Target, an acylphosphatase (possibly one domain of it) from a Candidatus Woesearchaeota archaeon: MITAQIIINGLVQGVSFRYYTKKTALSLGLTGFVKNLKDGSVEIVVRGNKDNINKLINWCKKGSEQAKVENVKIKEINLIEKFNLFEIRY

Starting nanobody, numbered sequentially along its chain: QVQLVESGGGLVQAGDSLRLSCAASGRTGRIKTMAWFRQAPGKEREFVAAINTGDGSTYYADSVRGRFTISKDNAKNTVNLRMNSLKSEDTAIYYCAASHIEIYFSPSLLPAYDYWGQGTQVTVSS

Here is the predicted structure of the unmutated complex.
Amino acid sequence: MITAQIIINGLVQGVSFRYYTKKTALSLGLTGFVKNLKDGSVEIVVRGNKDNINKLINWCKKGSEQAKVENVKIKEINLIEKFNLFEIRY
Amino acid sequence: QVQLVESGGGLVQAGDSLRLSCAASGRTGRIKTMAWFRQAPGKEREFVAAINTGDGSTYYADSVRGRFTISKDNAKNTVNLRMNSLKSEDTAIYYCAASHIEIYFSPSLLPAYDYWGQGTQVTVSS
């Protein structure tokens, strides 16, 4: 079990990116959250199995149908917070 | 379609220095991270060092920090690992890896690396 932060840059807000991130994360059994950041990027914090986190990362390279993903950044993090579900945060 | 070829491995004595090189070829323009991993006999492949090709930021595993230096040579499209003060526990096959995403610190997310070299053996005798 690991925790990762994923930052997605591009045309990624207002294109249902967070909705499909949640759908994908839940299908992979991952917990955490996705939120829009003020600079126009999307932040994901996700906890789970390494292989399933990588599948989510691969999905993020393209994102939702209307998204235009320009960059994906990842960092493994240590977080005390535990997540029961995967949620959209505001 | 990226190929990575490591070179510079060999047999050295403890305390010696060695420099590994990783030459990248093919469609390298989308590579955002290059890294070194190593695998000792009977152990899992472990992270050694990484460099972001854009801003040149570097990251190191604790076991090598202060002894190893990762750097890039943009003119030659290569990434180097200078290894100083080598110890017997540094004996391993060293692998170059590359990714299409920016990986700032990810010691355990091997699947995020898209390309891997064949490896070069480093053996440190006492």

The site combines a target strand, Asn71 to Glu76, with nearby Ile2 and a helix face running from Lys50 to Lys61. The nanobody's CDR3 loop pairs backbone to backbone with the strand through residues 102, 104 and 105, then crosses to the helix. Every structure and effect on binding here is computed, not measured. Each step replaces nanobody residues in the current lead, initially the starting design.

What happens with glutamine in place of Glu102 and glutamate in place of Phe105?

Result: Predicted binding is greatly reduced, and no reliable pose emerges. Glu102 hydrogen-bonded to target Asn71, and Phe105 lay against target Glu76. A glutamate at 105 might repel Glu76, but the two effects cannot be separated.

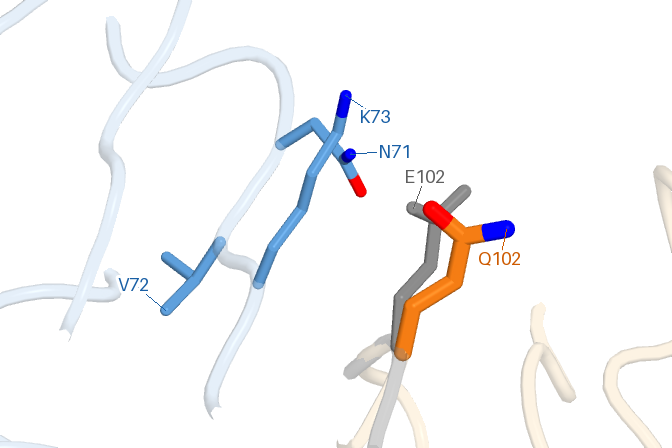
Glutamine (orange) in place of Glu102 (gray), overlaid on the earlier pose beside target Asn71, Val72 and Lys73 (blue). In every panel, a dashed line is a polar contact in that particular model; the text counts only contacts that most of the models share.

How about glycine in place of Glu102 and arginine in place of Ser106?

Result: Predicted affinity falls sharply, leaving the pose uncertain. Glycine removes the side chain that met target Asn71 and Lys73 and may loosen the strand pairing. Arginine adds bulk where serine only grazed target Glu76. Either could be responsible.

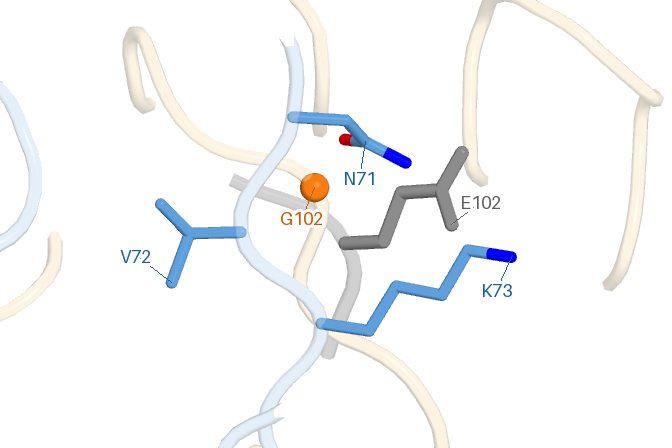
Glycine in place of Glu102, with target Asn71, Val72 and Lys73.

What does leucine in place of Phe105 do alone?

Result: There is a large fall in predicted affinity, and the model cannot settle on a complex. Leucine is still hydrophobic and could make the same backbone bond to target Glu76, so the ring itself may matter, perhaps by supporting the loop's shape.

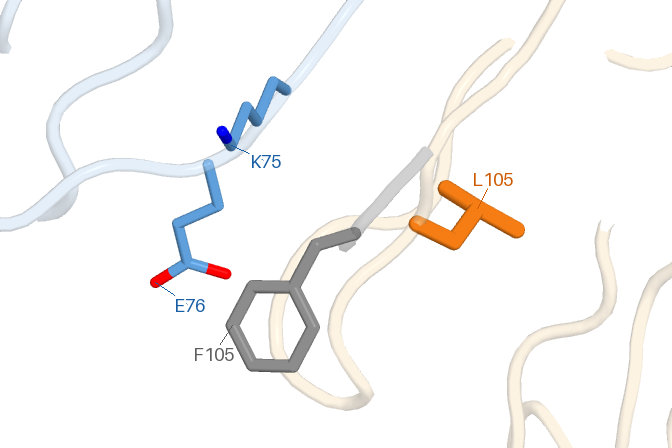
Leucine in place of Phe105, with target Lys75 and Glu76.

And proline in place of Ser106?

Result: Predicted binding is much reduced, with no dependable pose. Serine's faint contact with target Glu76 hardly explains this. Proline restricts the backbone and lacks a hydroxyl, which may disturb the loop as it leaves the strand.

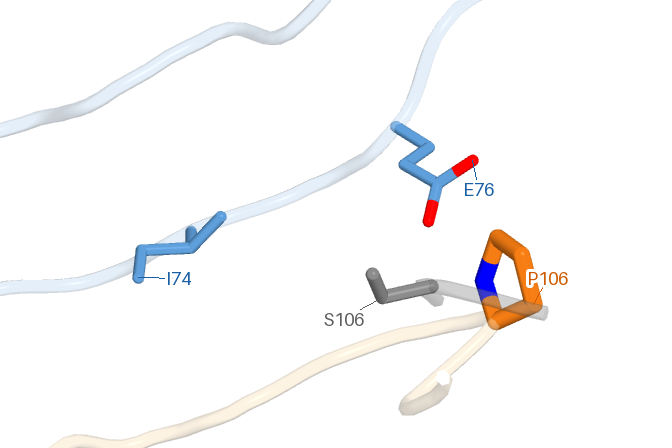
Proline in place of Ser106, with target Ile74 and Glu76.

What about glutamine in place of Ser106?

Result: Predicted affinity falls steeply, again without a trustworthy pose. Glutamine is polar and leaves the backbone flexible, so proline's stiffness cannot be the whole story. This spot beside target Glu76 seems to suit serine's small size or short hydrogen-bonding reach.

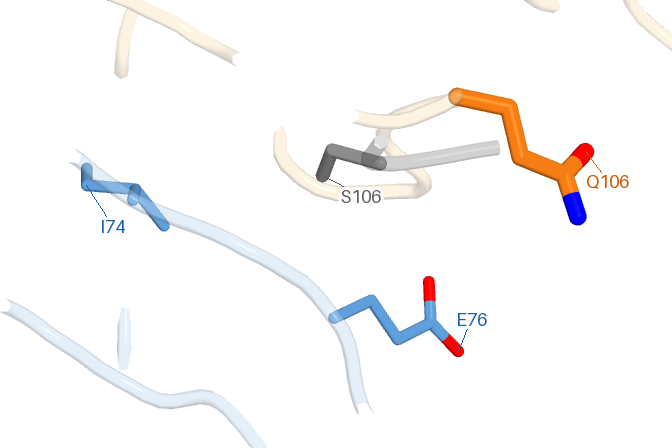
Glutamine in place of Ser106, with target Ile74 and Glu76.

What comes of methionine in place of Ile101 and glutamate in place of Tyr104?

Result: Predicted binding is greatly improved, and this becomes the current lead. Methionine keeps contact with target Lys61 and Val72 while trading Ile74 for Ile57. Where tyrosine rested on target Lys73, glutamate forms a salt bridge with Lys75, preserving the backbone bond to Ile74. Nanobody Glu44 also pairs with target Lys50. Charge matching plausibly helps, though this step cannot divide the credit.

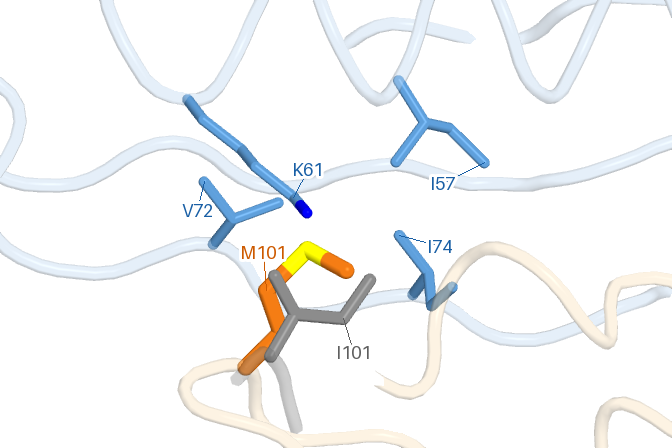
Methionine in place of Ile101, with target Ile57, Lys61, Val72 and Ile74.

How does the design fare with arginine in place of Lys32, in CDR1, and glycine in place of Ser108?

Result: Predicted affinity falls a long way. Arginine touches target Asn71 but lacks lysine's hydrogen bonds to it and to the Glu70 backbone. Glycine gives up serine's contact with target Ile2 and its hydrogen bonds to Glu76, and neighbouring Ser106 loses a bond to Glu76 too. Both ends of the strand seem less firmly held.

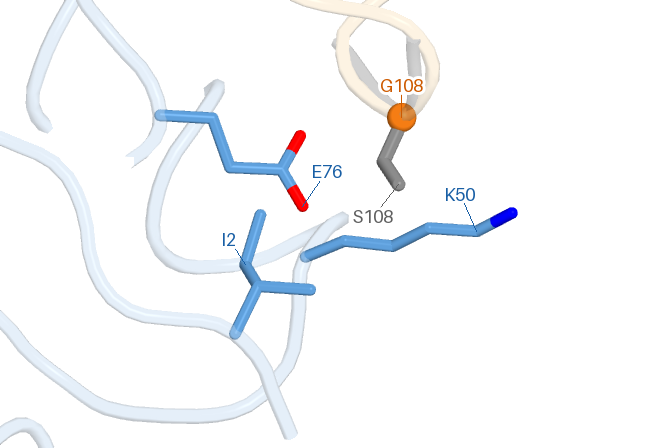
Glycine in place of Ser108, with target Ile2, Lys50 and Glu76.

What follows from arginine in place of Leu109?

Result: Predicted binding is strongly reduced. Leucine nestled against target Ile2, Ile53 and Asn54. Arginine loses that packing and brings a positive charge close to target Lys50, whose salt bridge with nanobody Glu44 disappears. A greasy patch bordered by lysine probably suits a cation poorly.

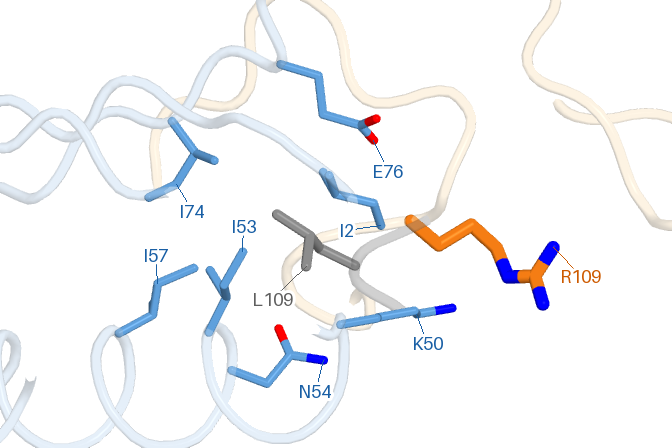
Arginine in place of Leu109, with target Ile2, Lys50, Ile53 and Asn54.

What if there is phenylalanine in place of both Glu104 and Ser108?

Result: A steep fall in predicted affinity leaves no convincing pose. The rings can supply neither glutamate's salt bridge to target Lys75 nor serine's side-chain hydrogen bond to target Glu76. Their separate costs are unknown.

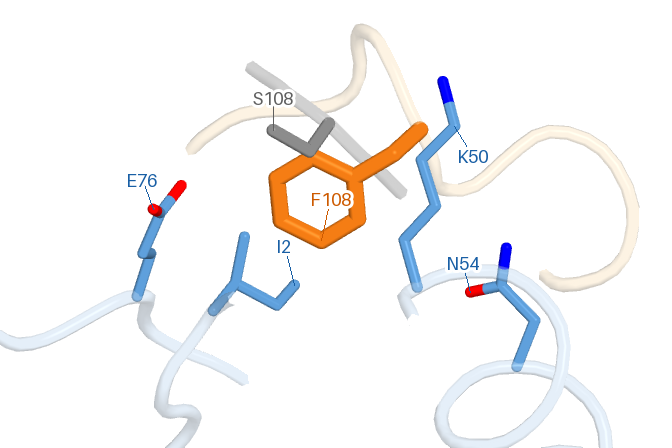
Phenylalanine in place of Ser108, with target Ile2, Lys50, Asn54 and Glu76.

What about arginine in place of both Lys32 and Pro111?

Result: Predicted affinity rises, making this the current lead. Arg32 hydrogen-bonds to target Asn71, though no longer to the Glu70 backbone, and Arg111 lies against target Asn54 as proline did. The bridge from nanobody Glu44 to target Lys50 is lost. These contacts do not explain the gain, and neither replacement can claim it alone.

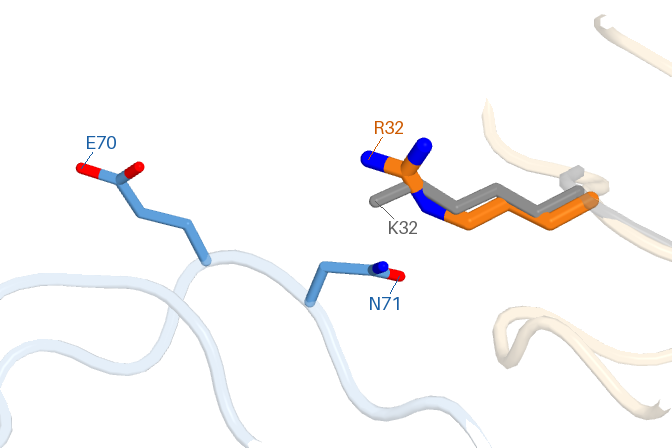
Arginine in place of Lys32, with target Glu70 and Asn71.

What is the effect of glutamine in place of Arg32 and aspartate in place of Glu102?

Result: Predicted binding is reduced. Glutamine keeps the hydrogen bond to target Asn71 but no longer packs against it. Aspartate maintains the backbone pairing with target Val72 and Ile74 yet loses Asn71, perhaps because it is one carbon shorter. Either loss may contribute.

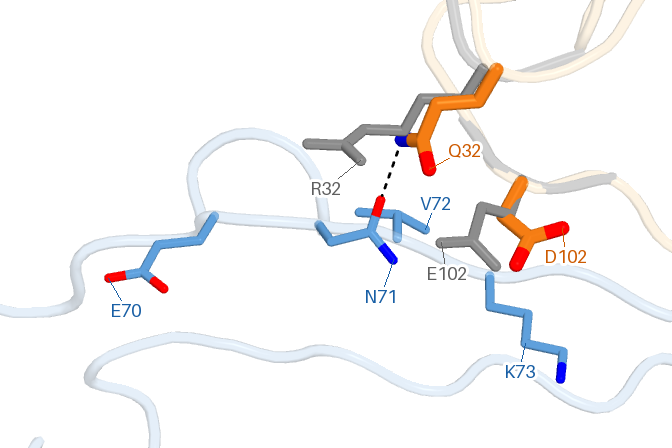
Aspartate in place of Glu102 and glutamine in place of Arg32, with target Glu70 to Lys73.

And asparagine in place of Pro107 with arginine in place of Ser108?

Result: Predicted affinity falls markedly. Asparagine exchanges proline's packing on target Glu76 for a backbone hydrogen bond, and arginine turns serine's side-chain bond to Glu76 into a salt bridge. Those attractive contacts do not account for the fall. The turn may need proline's rigidity, serine's compactness or both.

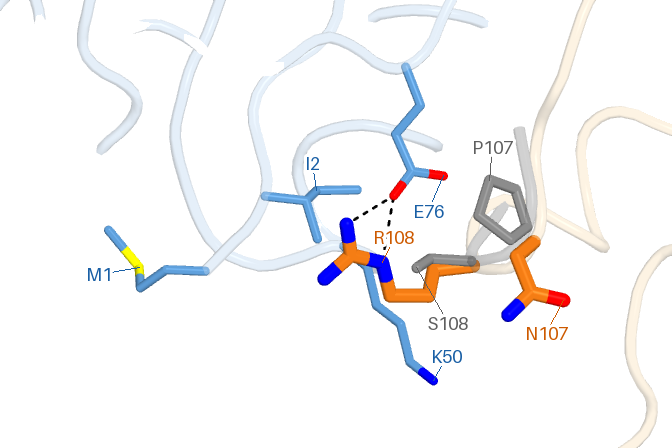
Arginine in place of Ser108 and asparagine in place of Pro107, with target Ile2, Lys50 and Glu76.

What does lysine in place of Glu104 do?

Result: Predicted binding is severely reduced, and no credible pose remains. In the current lead, glutamate forms salt bridges with both target Lys73 and Lys75. Reversing its charge would put three positive groups together, so repulsion is the likely cause.

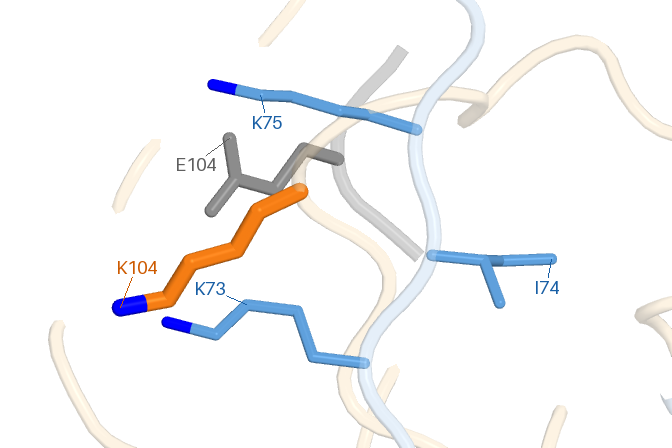
Lysine in place of Glu104, overlaid on the earlier pose beside target Lys73, Ile74 and Lys75.

How about lysine in place of Arg32 and isoleucine in place of Arg111?

Result: The fall in predicted affinity is large. Lysine regains the bond to target Glu70's backbone, and isoleucine still touches target Asn54, while nanobody Ile103 slips off target Ile74. Since an earlier lead carried Lys32, suspicion rests more on isoleucine, but the contacts give no clear reason.

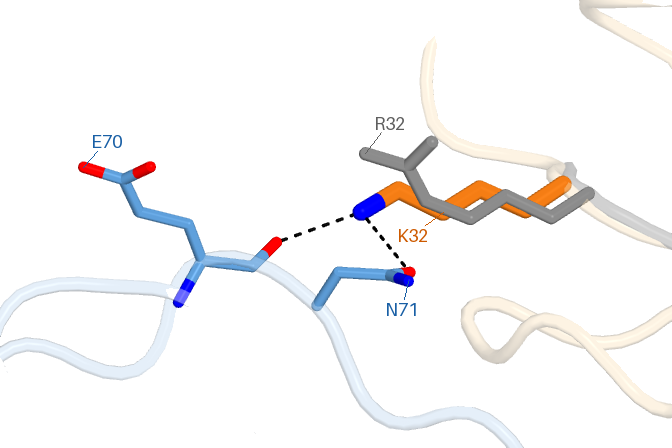
Lysine in place of Arg32, with target Glu70 and Asn71.

What happens with valine in place of Leu109 and glutamine in place of Ala112?

Result: Predicted binding is reduced by a wide margin. The shorter valine loses target Ile2 and Lys50. Glutamine, where alanine made little contact, hydrogen-bonds to target Asn54, Asn58 and Lys61. Meanwhile nanobody Asp114 loses its bridge to target Lys61, and Glu102 its bond to target Asn71. The new bonds apparently fail to repay these losses.

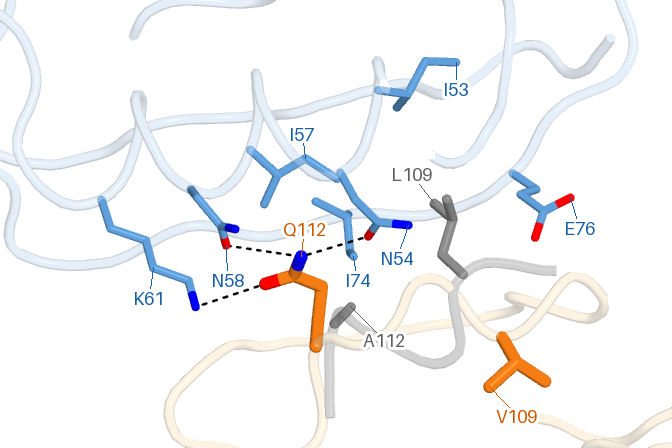
Valine in place of Leu109 and glutamine in place of Ala112, with target Ile53, Asn54, Asn58 and Lys61.

What about proline in place of Asp114, late in CDR3?

Result: Predicted affinity falls. Aspartate formed a salt bridge with target Lys61, whereas proline makes no lasting contact. The missing charge pair is the simplest explanation, though a stiffer backbone could contribute.

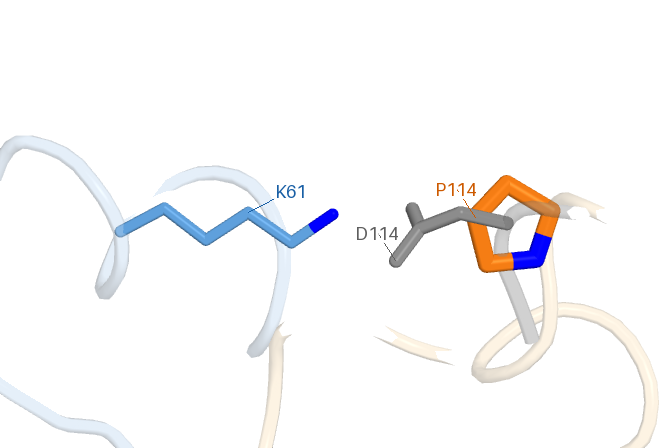
Proline in place of Asp114, with target Lys61.

What comes of alanine in place of Pro107 and glutamine in place of Arg111?

Result: Predicted binding is far weaker. Alanine swaps packing on target Glu76 for a backbone bond, and glutamine stays against target Asn54. Nanobody Ile103 and Leu109 lose target Ile74 and Lys50, respectively. The loop may sit differently without Pro107, though both steps removing it include another replacement.

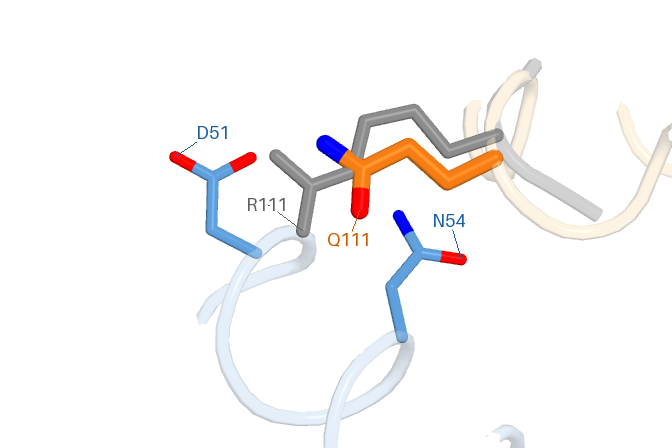
Glutamine in place of Arg111, with target Asp51 and Asn54.

And leucine in place of Ser106 with glycine in place of Ser108?

Result: Predicted affinity falls heavily. Both serines hydrogen-bonded to target Glu76. Leucine instead leans on target Ile74 and Glu76, while glycine loses target Ile2 and only brushes the surface. Nonpolar contact seems a poor substitute for hydroxyls around this carboxylate.

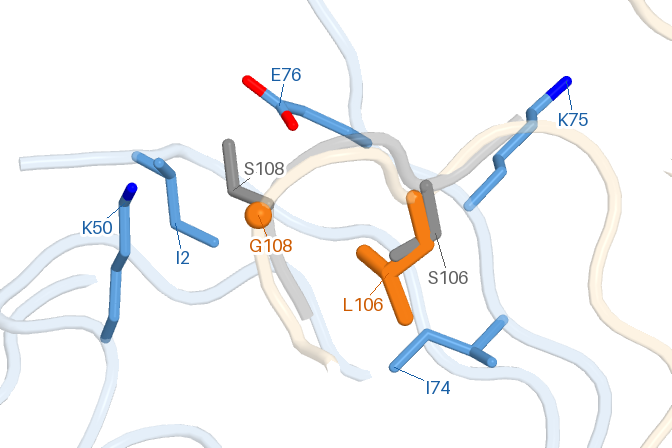
Glycine in place of Ser108 and leucine in place of Ser106, with target Ile2, Ile74 and Glu76.

What does isoleucine in place of Met101 do?

Result: Predicted binding is improved, and this becomes the current lead. The restored isoleucine trades target Ile57 for Ile74, keeping Lys61 and Val72. Leu109 gains a backbone bond to target Glu76, although Arg32 leaves target Asn71. A branched side chain may fit the strand better, which suggests that Glu104 drove the earlier gain it shared with methionine.

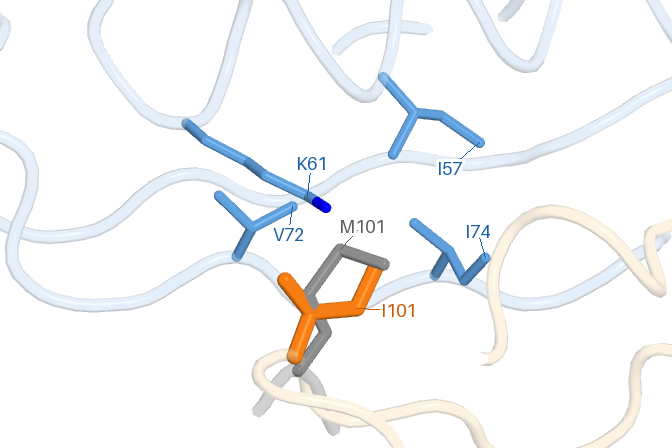
Isoleucine in place of Met101, with target Ile57, Lys61, Val72 and Ile74.

This last lead is the best overall: QVQLVESGGGLVQAGDSLRLSCAASGRTGRIRTMAWFRQAPGKEREFVAAINTGDGSTYYADSVRGRFTISKDNAKNTVNLRMNSLKSEDTAIYYCAASHIEIEFSPSLLRAYDYWGQGTQVTVSS

It carries arginine in place of Lys32, glutamate in place of Tyr104 and arginine in place of Pro111. Its modelled interface is confident, and its predicted binding is greatly improved over the start.

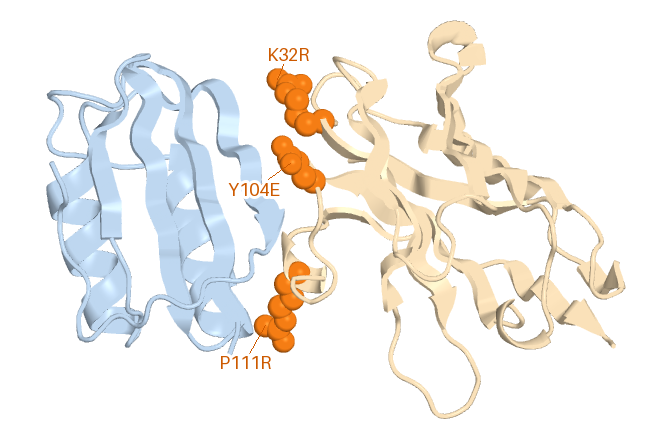
The final complex, with the target pale blue, the nanobody pale orange and side chains differing from the start as orange spheres.

What does this target want from a binder?

The predictions favor a loop that pairs its backbone with target Val72, Ile74 and Glu76, with isoleucines at 101 and 103 against Ile74. They favor acids facing the target's lysines: Glu104 between Lys73 and Lys75, Asp114 at Lys61, and Glu102 alongside Lys73, reaching to Asn71.

Around target Glu76, they favor aromatic Phe105 and a compact Ser106, Pro107, Ser108 turn, although the last two were only replaced in combination with other changes. Leu109 supplies hydrophobic cover for target Ile2 and Ile53. Arg111 forms a salt bridge with target Asp51 in the final model, but its benefit is never isolated from that of Arg32.

The predictions argue against positive charge at 104 or 109, larger residues at 106, and giving up the serine hydroxyls or the ring at 105. New hydrogen bonds and salt bridges do not by themselves ensure higher predicted affinity.